# Nanobody mutations against a TtsA-like glycoside hydrolase

The target is a bacterial TtsA-like glycoside hydrolase family 108 domain-containing protein.

Target sequence: MADFSQFLPIVLRNEGGWVDNPHDPGGATNKGITFYTFKKYAHLLNMAPTLANLKKMTDEQAGRIYKVEYWDPIFGDEIQYQNLANIFCDFHVNAGYHAIELFVKILNTLGNNYHPSRLTRRIMSSLNDHDSTEVYMEYKSGRISYYRELAQEHPVLRVFLKGWIARVNSFPDVVVPGRTTPACETGN

Starting nanobody, numbered sequentially along the chain: QLQLQESGPGLVKPSETLSLTCTVSGGSINSRDFAWGWIRQPPGKGLEWIGHIYHDGDTDYNPSLENRVTISVDTSKNQFSLKLSSVTAADTAVYYCARGLQFNAGRLVIDVRGQGTLVTVSS

Every structure and outcome here is predicted, and none rests on a binding measurement.

## Step 1: threonine in place of Leu101, isoleucine in place of Phe103

In the binder's CDR3 loop, Leu101 rests against target His154 and Leu157, and Phe103 against target Leu157 and Phe160. The pair of mutations is computed to be strongly unfavorable, so the starting design remains the incumbent. No reliable bound arrangement emerges. A polar threonine and the loss of an aromatic ring may together cover this largely hydrophobic patch poorly.

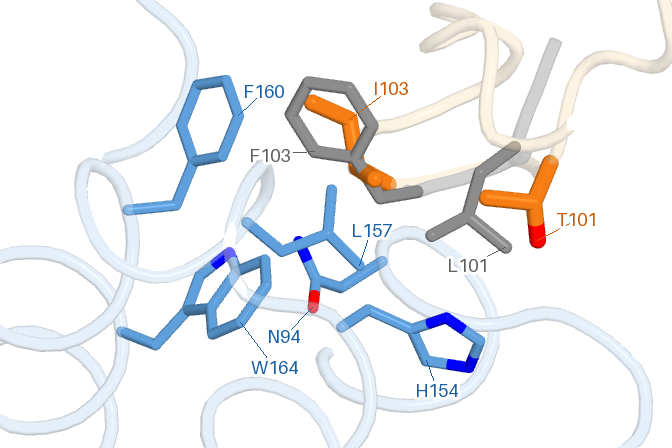
Threonine in place of Leu101 and isoleucine in place of Phe103, with old side chains gray, new ones orange, and target residues including His154, Leu157 and Phe160 blue. Dashes in these pictures mark polar contacts in a single prediction; the description keeps to bonds found in a majority of the models.

## Step 2: glycine in place of Asn104, valine in place of Ile110

In CDR3, Asn104 hydrogen-bonds to target Asn94 and Trp164, while Ile110 lies against target Pro25. The computed effect is about neutral, and the incumbent stays. Glycine keeps the backbone bond to Asn94 and valine still reaches Pro25, which suggests that the asparagine side chain adds little here.

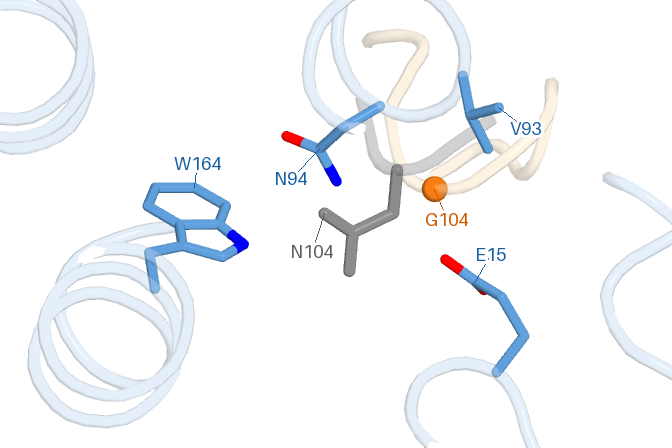
Glycine in place of Asn104, near target Glu15, Val93, Asn94 and Trp164.

## Step 3: isoleucine in place of Leu101, lysine in place of Phe103, glycine in place of Asn104

Binder Leu101 and Phe103 cover target His154, Leu157 and Phe160, and Asn104 bonds to target Asn94 and Trp164. This combination is computed to be unfavorable and is dropped. The binder cannot be placed with confidence. Since glycine is tolerated in step 2, suspicion falls on the other mutations, particularly a charged lysine facing hydrophobic side chains.

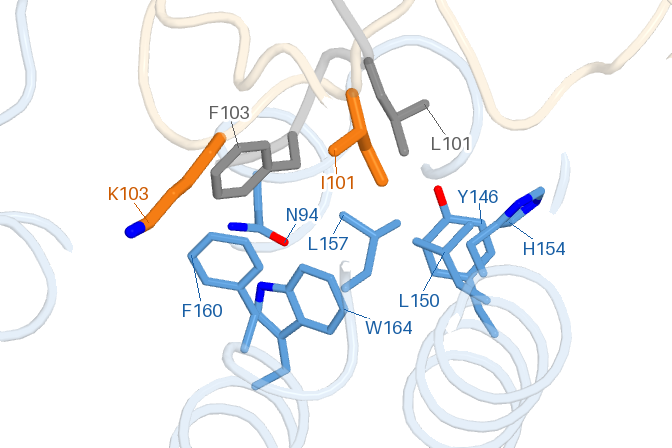
Isoleucine in place of Leu101 and lysine in place of Phe103, near target His154, Leu157 and Phe160.

## Step 4: valine in place of Leu101, arginine in place of Gln102

Binder Leu101 touches target His154 and Leu157, whereas its neighbor Gln102 has no lasting partner. Together the mutations are computed to be favorable, and both enter the incumbent. The smaller valine keeps both contacts, arginine finds no steady partner, and binder His52 loses its hydrogen bond to the target's Pro25 backbone. These contacts do not explain the gain.

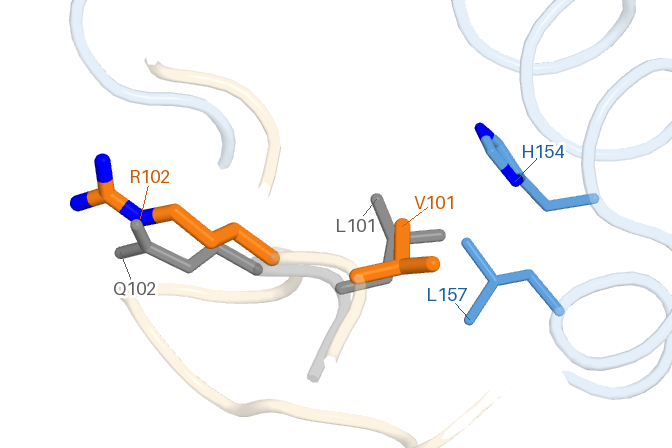
Valine in place of Leu101 and arginine in place of Gln102, with target His154 and Leu157.

## Step 5: leucine in place of Val101, leucine in place of Asn104, isoleucine in place of Ala105

Binder Val101 sits against target His154 and Leu157. Binder Asn104 and Ala105 pair their backbone with that of target Val93 and Asn94. The result is computed to be unfavorable, leaving the incumbent unchanged.

Leu101 touches the same residues as valine, Leu104 meets target Phe160 and Trp164, and Ile105 meets target Glu15, Gly32 and Val93. The hydrogen bonds at 104 and 105 vanish, and the added packing probably fails to compensate.

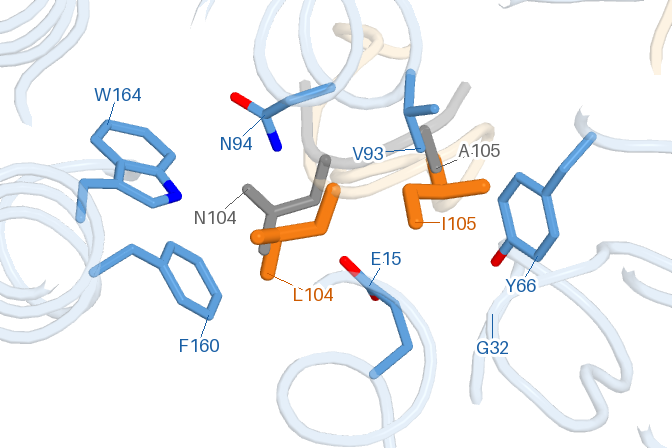
Leucine in place of Asn104 and isoleucine in place of Ala105, near target Val93, Asn94 and Trp164.

## Step 6: valine in place of Asp33, serine in place of Asp60

Asp33 in CDR1 hydrogen-bonds to target Tyr97 and His98, and Asp60 in CDR2 leans on target Tyr36. Replacing both is computed to be highly unfavorable, and neither mutation is kept. The modelled complex is too uncertain to read, but valine's side chain cannot form hydrogen bonds, a plausible source of the loss.

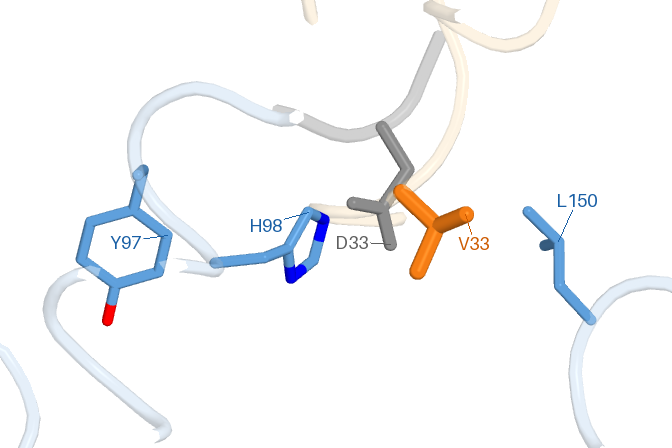
Valine in place of Asp33, near target Tyr97, His98 and Leu150.

## Step 7: proline in place of Phe103, histidine in place of Leu108

In the incumbent's CDR3, Phe103 contacts target Leu157, Phe160 and Trp164, and Leu108 contacts target Pro25. Computed to be unfavorable by a wide margin, the variant is set aside. It has no dependable docked position. Proline may distort the loop, and histidine brings polarity to a nonpolar contact.

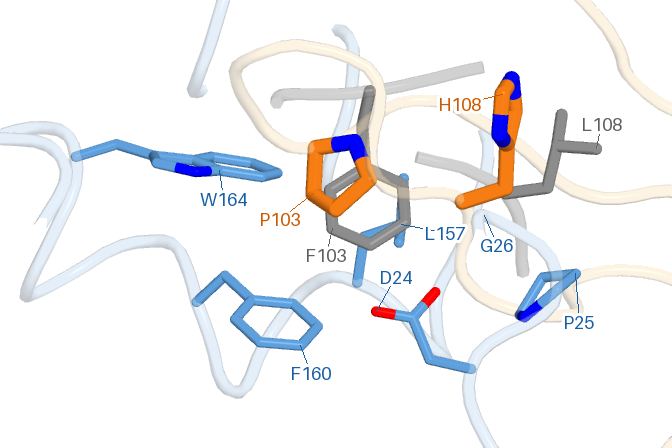
Proline in place of Phe103 and histidine in place of Leu108, with target Pro25, Phe160 and Trp164.

## Step 8: tyrosine in place of Phe34, tyrosine in place of Asp60, valine in place of Phe103

Phe34 in CDR1 touches target His154, binder Asp60 touches target Tyr36, and binder Phe103 covers target Leu157, Phe160 and Trp164. The three mutations are computed to be favorable and are carried forward.

Each keeps its packing. Tyr34, with its new hydroxyl, also hydrogen-bonds to His154, and the Val103 backbone bonds to Trp164. Binder Arg102 now bonds to the backbone of target Val93 and Asn94, as binder Asn104 loses its bonds to Asn94. Target Tyr36 trades a bond with binder Asp58 for one with the binder's Tyr61 backbone. The rearranged network may explain the gain, though no single mutation can be credited.

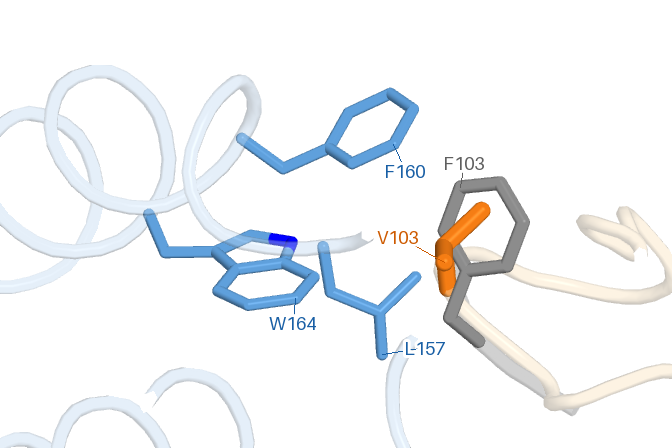
Valine in place of Phe103, near target Leu157, Phe160 and Trp164.

## Step 9: tyrosine in place of Val103, glycine in place of Asn104

Binder Val103 lies against target Leu157, Phe160 and Trp164, while Asn104 only grazes target Val93 and Asn94. Little change is computed, so the incumbent holds. Tyrosine retains Phe160 and Trp164 but gives up Leu157 and the backbone bond, and glycine is as loosely engaged as asparagine. The larger ring may offset the lost contacts.

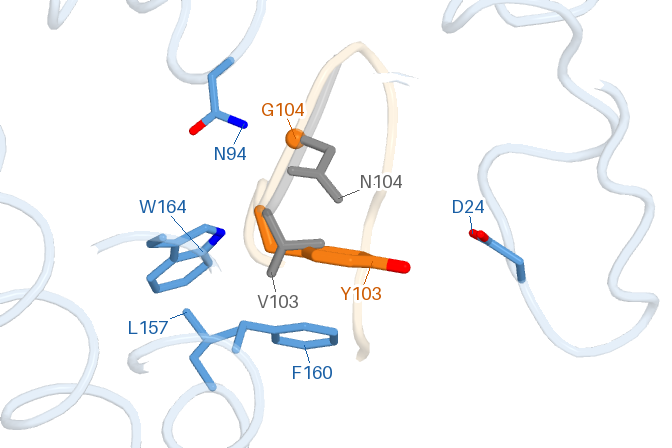
Tyrosine in place of Val103 and glycine in place of Asn104, near target Asn94, Phe160 and Trp164.

## Step 10: leucine in place of Tyr60, lysine in place of Arg107

Binder Tyr60 rests on target Tyr36, and Arg107 in CDR3 brushes target Asp24 and Gly26. These mutations are computed to be unfavorable and are not adopted. Lysine gains a salt bridge to Asp24 and leucine still touches Tyr36, but the binder's Tyr61 backbone loses its bond to that tyrosine. A poorer fit there may outweigh the new charge pair.

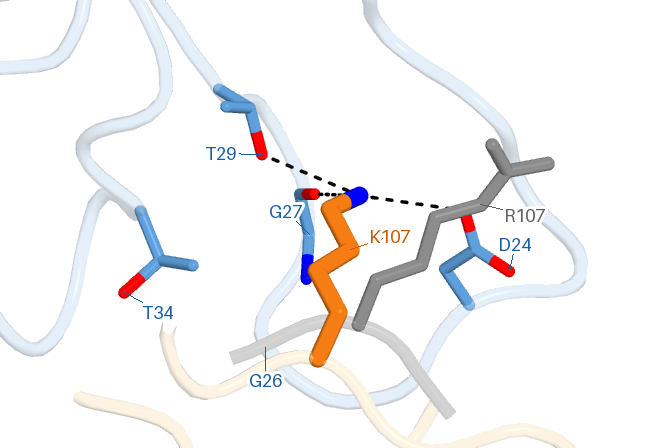
Lysine in place of Arg107, near target Asp24, Gly26 and Thr29.

## Step 11: lysine in place of Asp33, lysine in place of Tyr60

Binder Asp33 bonds to target Tyr97 and His98, and binder Tyr60 contacts target Tyr36. The double lysine variant is computed to be unfavorable, and the incumbent stands. Lys33 touches His98 and forms a salt bridge with target Glu153, while Lys60 stays on Tyr36. Losing the aspartate's hydrogen bonds, along with the backbone bond from binder Leu47 to target His23, probably costs more than the bridge returns.

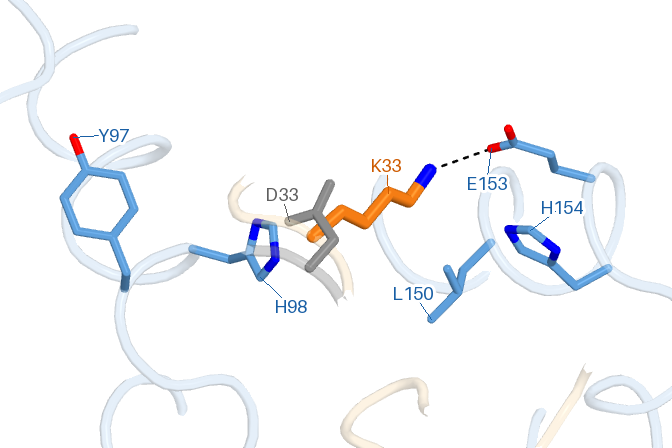
Lysine in place of Asp33, near target Tyr97, His98 and Glu153.

## Step 12: leucine in place of Gly100, phenylalanine in place of Val103

Gly100 in CDR3 has no stable contact, and Val103 covers target Leu157, Phe160 and Trp164. This pairing is computed to be favorable and becomes the incumbent. Leucine just reaches target Pro25, while phenylalanine lies on Phe160 and preserves the backbone bond to Trp164. Binder Asn104 regains a bond to target Asn94. Replacing a flexible glycine may steady the loop, although the restored ring could also contribute.

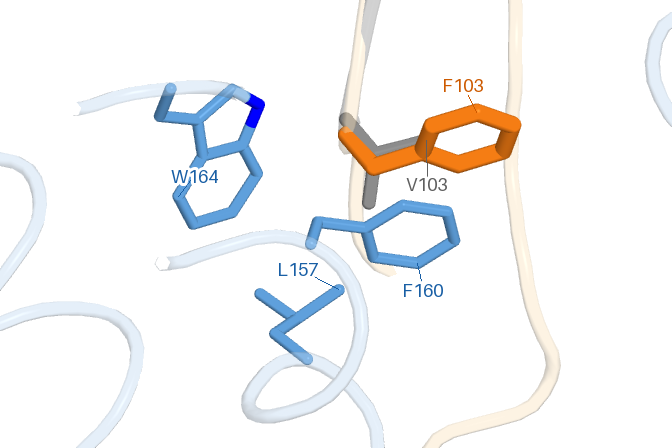
Phenylalanine in place of Val103, near target Leu157, Phe160 and Trp164.

## Step 13: aspartate in place of Tyr60, aspartate in place of Asn104

Binder Tyr60 touches target Tyr36, and binder Asn104 now hydrogen-bonds to target Glu15 and Asn94. Introducing the two aspartates is computed to be favorable, and both are retained.

Asp104 keeps the Asn94 bond and adds a salt bridge to target Arg167, despite sitting near the like-charged Glu15. Asp60 stays against Tyr36, which binder Asp58 again hydrogen-bonds. Either the charge pair or the renewed CDR2 contact could account for the improvement.

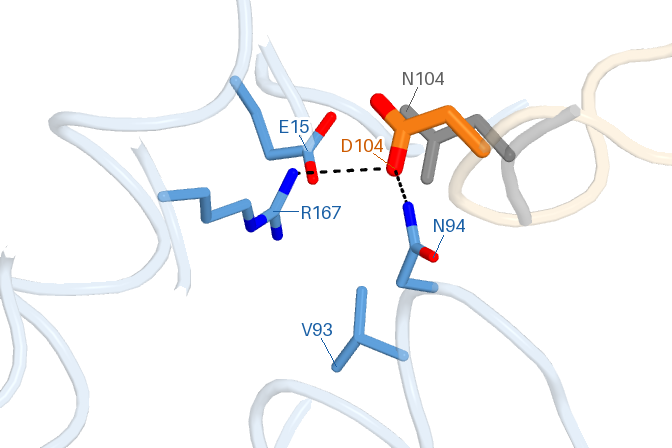
Aspartate in place of Asn104, near target Glu15, Asn94 and Arg167.

## Step 14: tyrosine in place of Arg102, alanine in place of Asp111

In CDR3, Arg102 bonds to the backbone of target Val93 and Asn94 and touches target Ala95, while Asp111 hydrogen-bonds to target His154. The change is computed to be very unfavorable and is discarded. Tyrosine finds no lasting partner, and alanine merely skims target His154 and Val156. Removing hydrogen bonds at both sites is the likely cause.

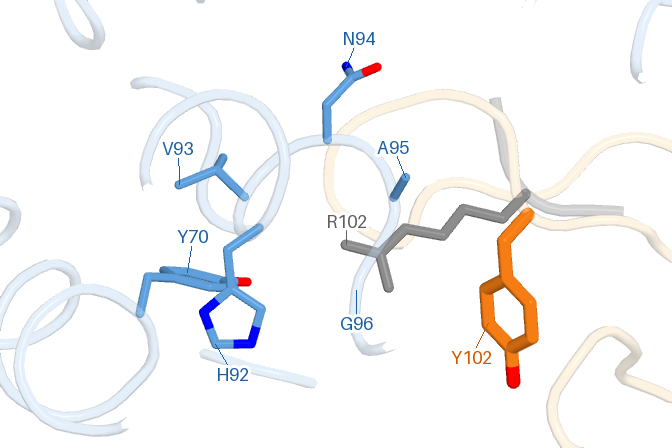
Tyrosine in place of Arg102, near target Val93, Asn94 and Ala95.

## Step 15: glutamine in place of Arg99, proline in place of Asp104

Arg99 in CDR3 makes slight contact with target His154, and binder Asp104 engages target Asn94 and Arg167. The variant is computed to be strongly unfavorable, so the incumbent remains. Glutamine has no steady contact, and proline touches Asn94 with neither the hydrogen bond nor the salt bridge. Binder Arg102 also loses its contacts, suggesting that the loop has shifted.

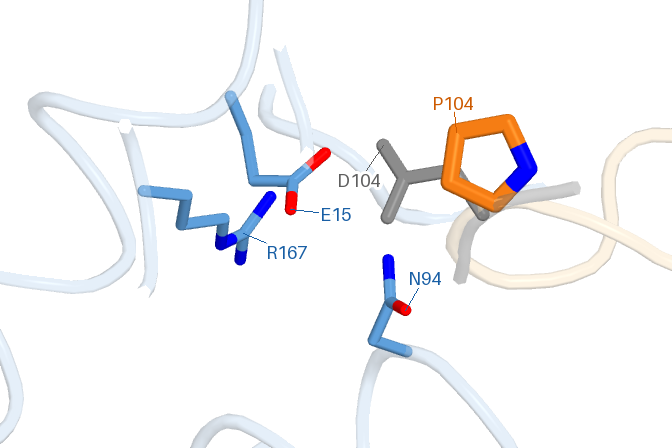
Proline in place of Asp104, near target Glu15, Asn94 and Arg167.

## Step 16: asparagine in place of Asp33, lysine in place of Leu108

Binder Asp33 bonds to target Tyr97 and His98, while binder Leu108 now only grazes target Pro25. A large unfavorable effect is computed, and neither mutation is kept. Asparagine bonds to the same partners and lysine still grazes Pro25, so the contacts leave the loss unexplained. The shift toward positive charge is one possible cause.

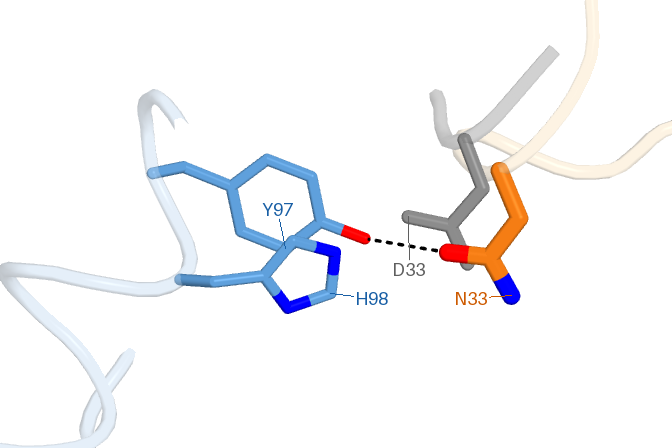
Asparagine in place of Asp33, with target Tyr97 and His98.

## The resulting design

The best design overall is the incumbent from step 13, computed to be far more favorable than the start. It carries tyrosine in place of Phe34, leucine in place of Gly100, valine in place of Leu101, arginine in place of Gln102 and aspartate in place of Asn104.

Final sequence: QLQLQESGPGLVKPSETLSLTCTVSGGSINSRDYAWGWIRQPPGKGLEWIGHIYHDGDTDYNPSLENRVTISVDTSKNQFSLKLSSVTAADTAVYYCARLVRFDAGRLVIDVRGQGTLVTVSS

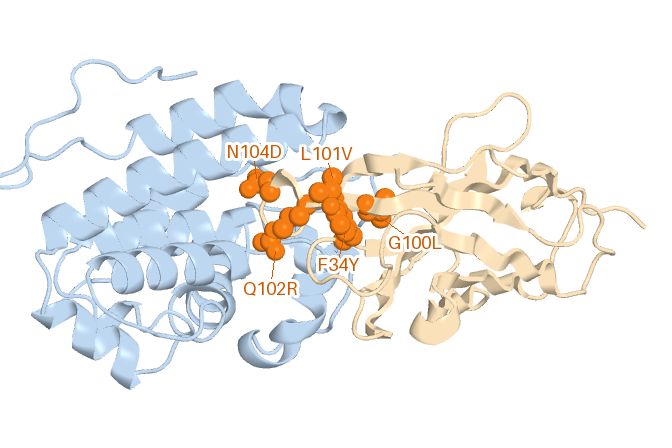
The final complex, with the target pale blue, the binder pale orange and side chains that differ from the start as orange spheres.

## What this target wants from a binder

Every step combines mutations, so preferences at single positions are inferences. The predictions favor a CDR3 that joins hydrophobic packing to polar anchors. Binder Val101 and Phe103 cover target His154, Leu157 and Phe160, with valine or tyrosine also tolerated at 103, and binder Leu100 meets target Pro25. Arginine at 102 and a small alanine at 105 bond to the target backbone around Val93, while aspartate at 104 reaches target Asn94 and Arg167.

Around this core, the predictions favor aspartate at 33 facing target Tyr97 and His98, and hydrogen-bonding side chains, Tyr34 and Asp111, facing target His154. Binder Tyr54, Asp58 and Asp60 gather around target Tyr36, and framework Trp49 lies along the target loop containing Pro25.

The disfavored variants include those with proline at 103 or 104, threonine at 101 or lysine at 103, bulky hydrophobic residues at both 104 and 105, or replacements of Asp33, Leu108, or Arg102 together with Asp111. A new salt bridge does not guarantee better predicted binding, particularly when existing hydrogen bonds are lost along with it.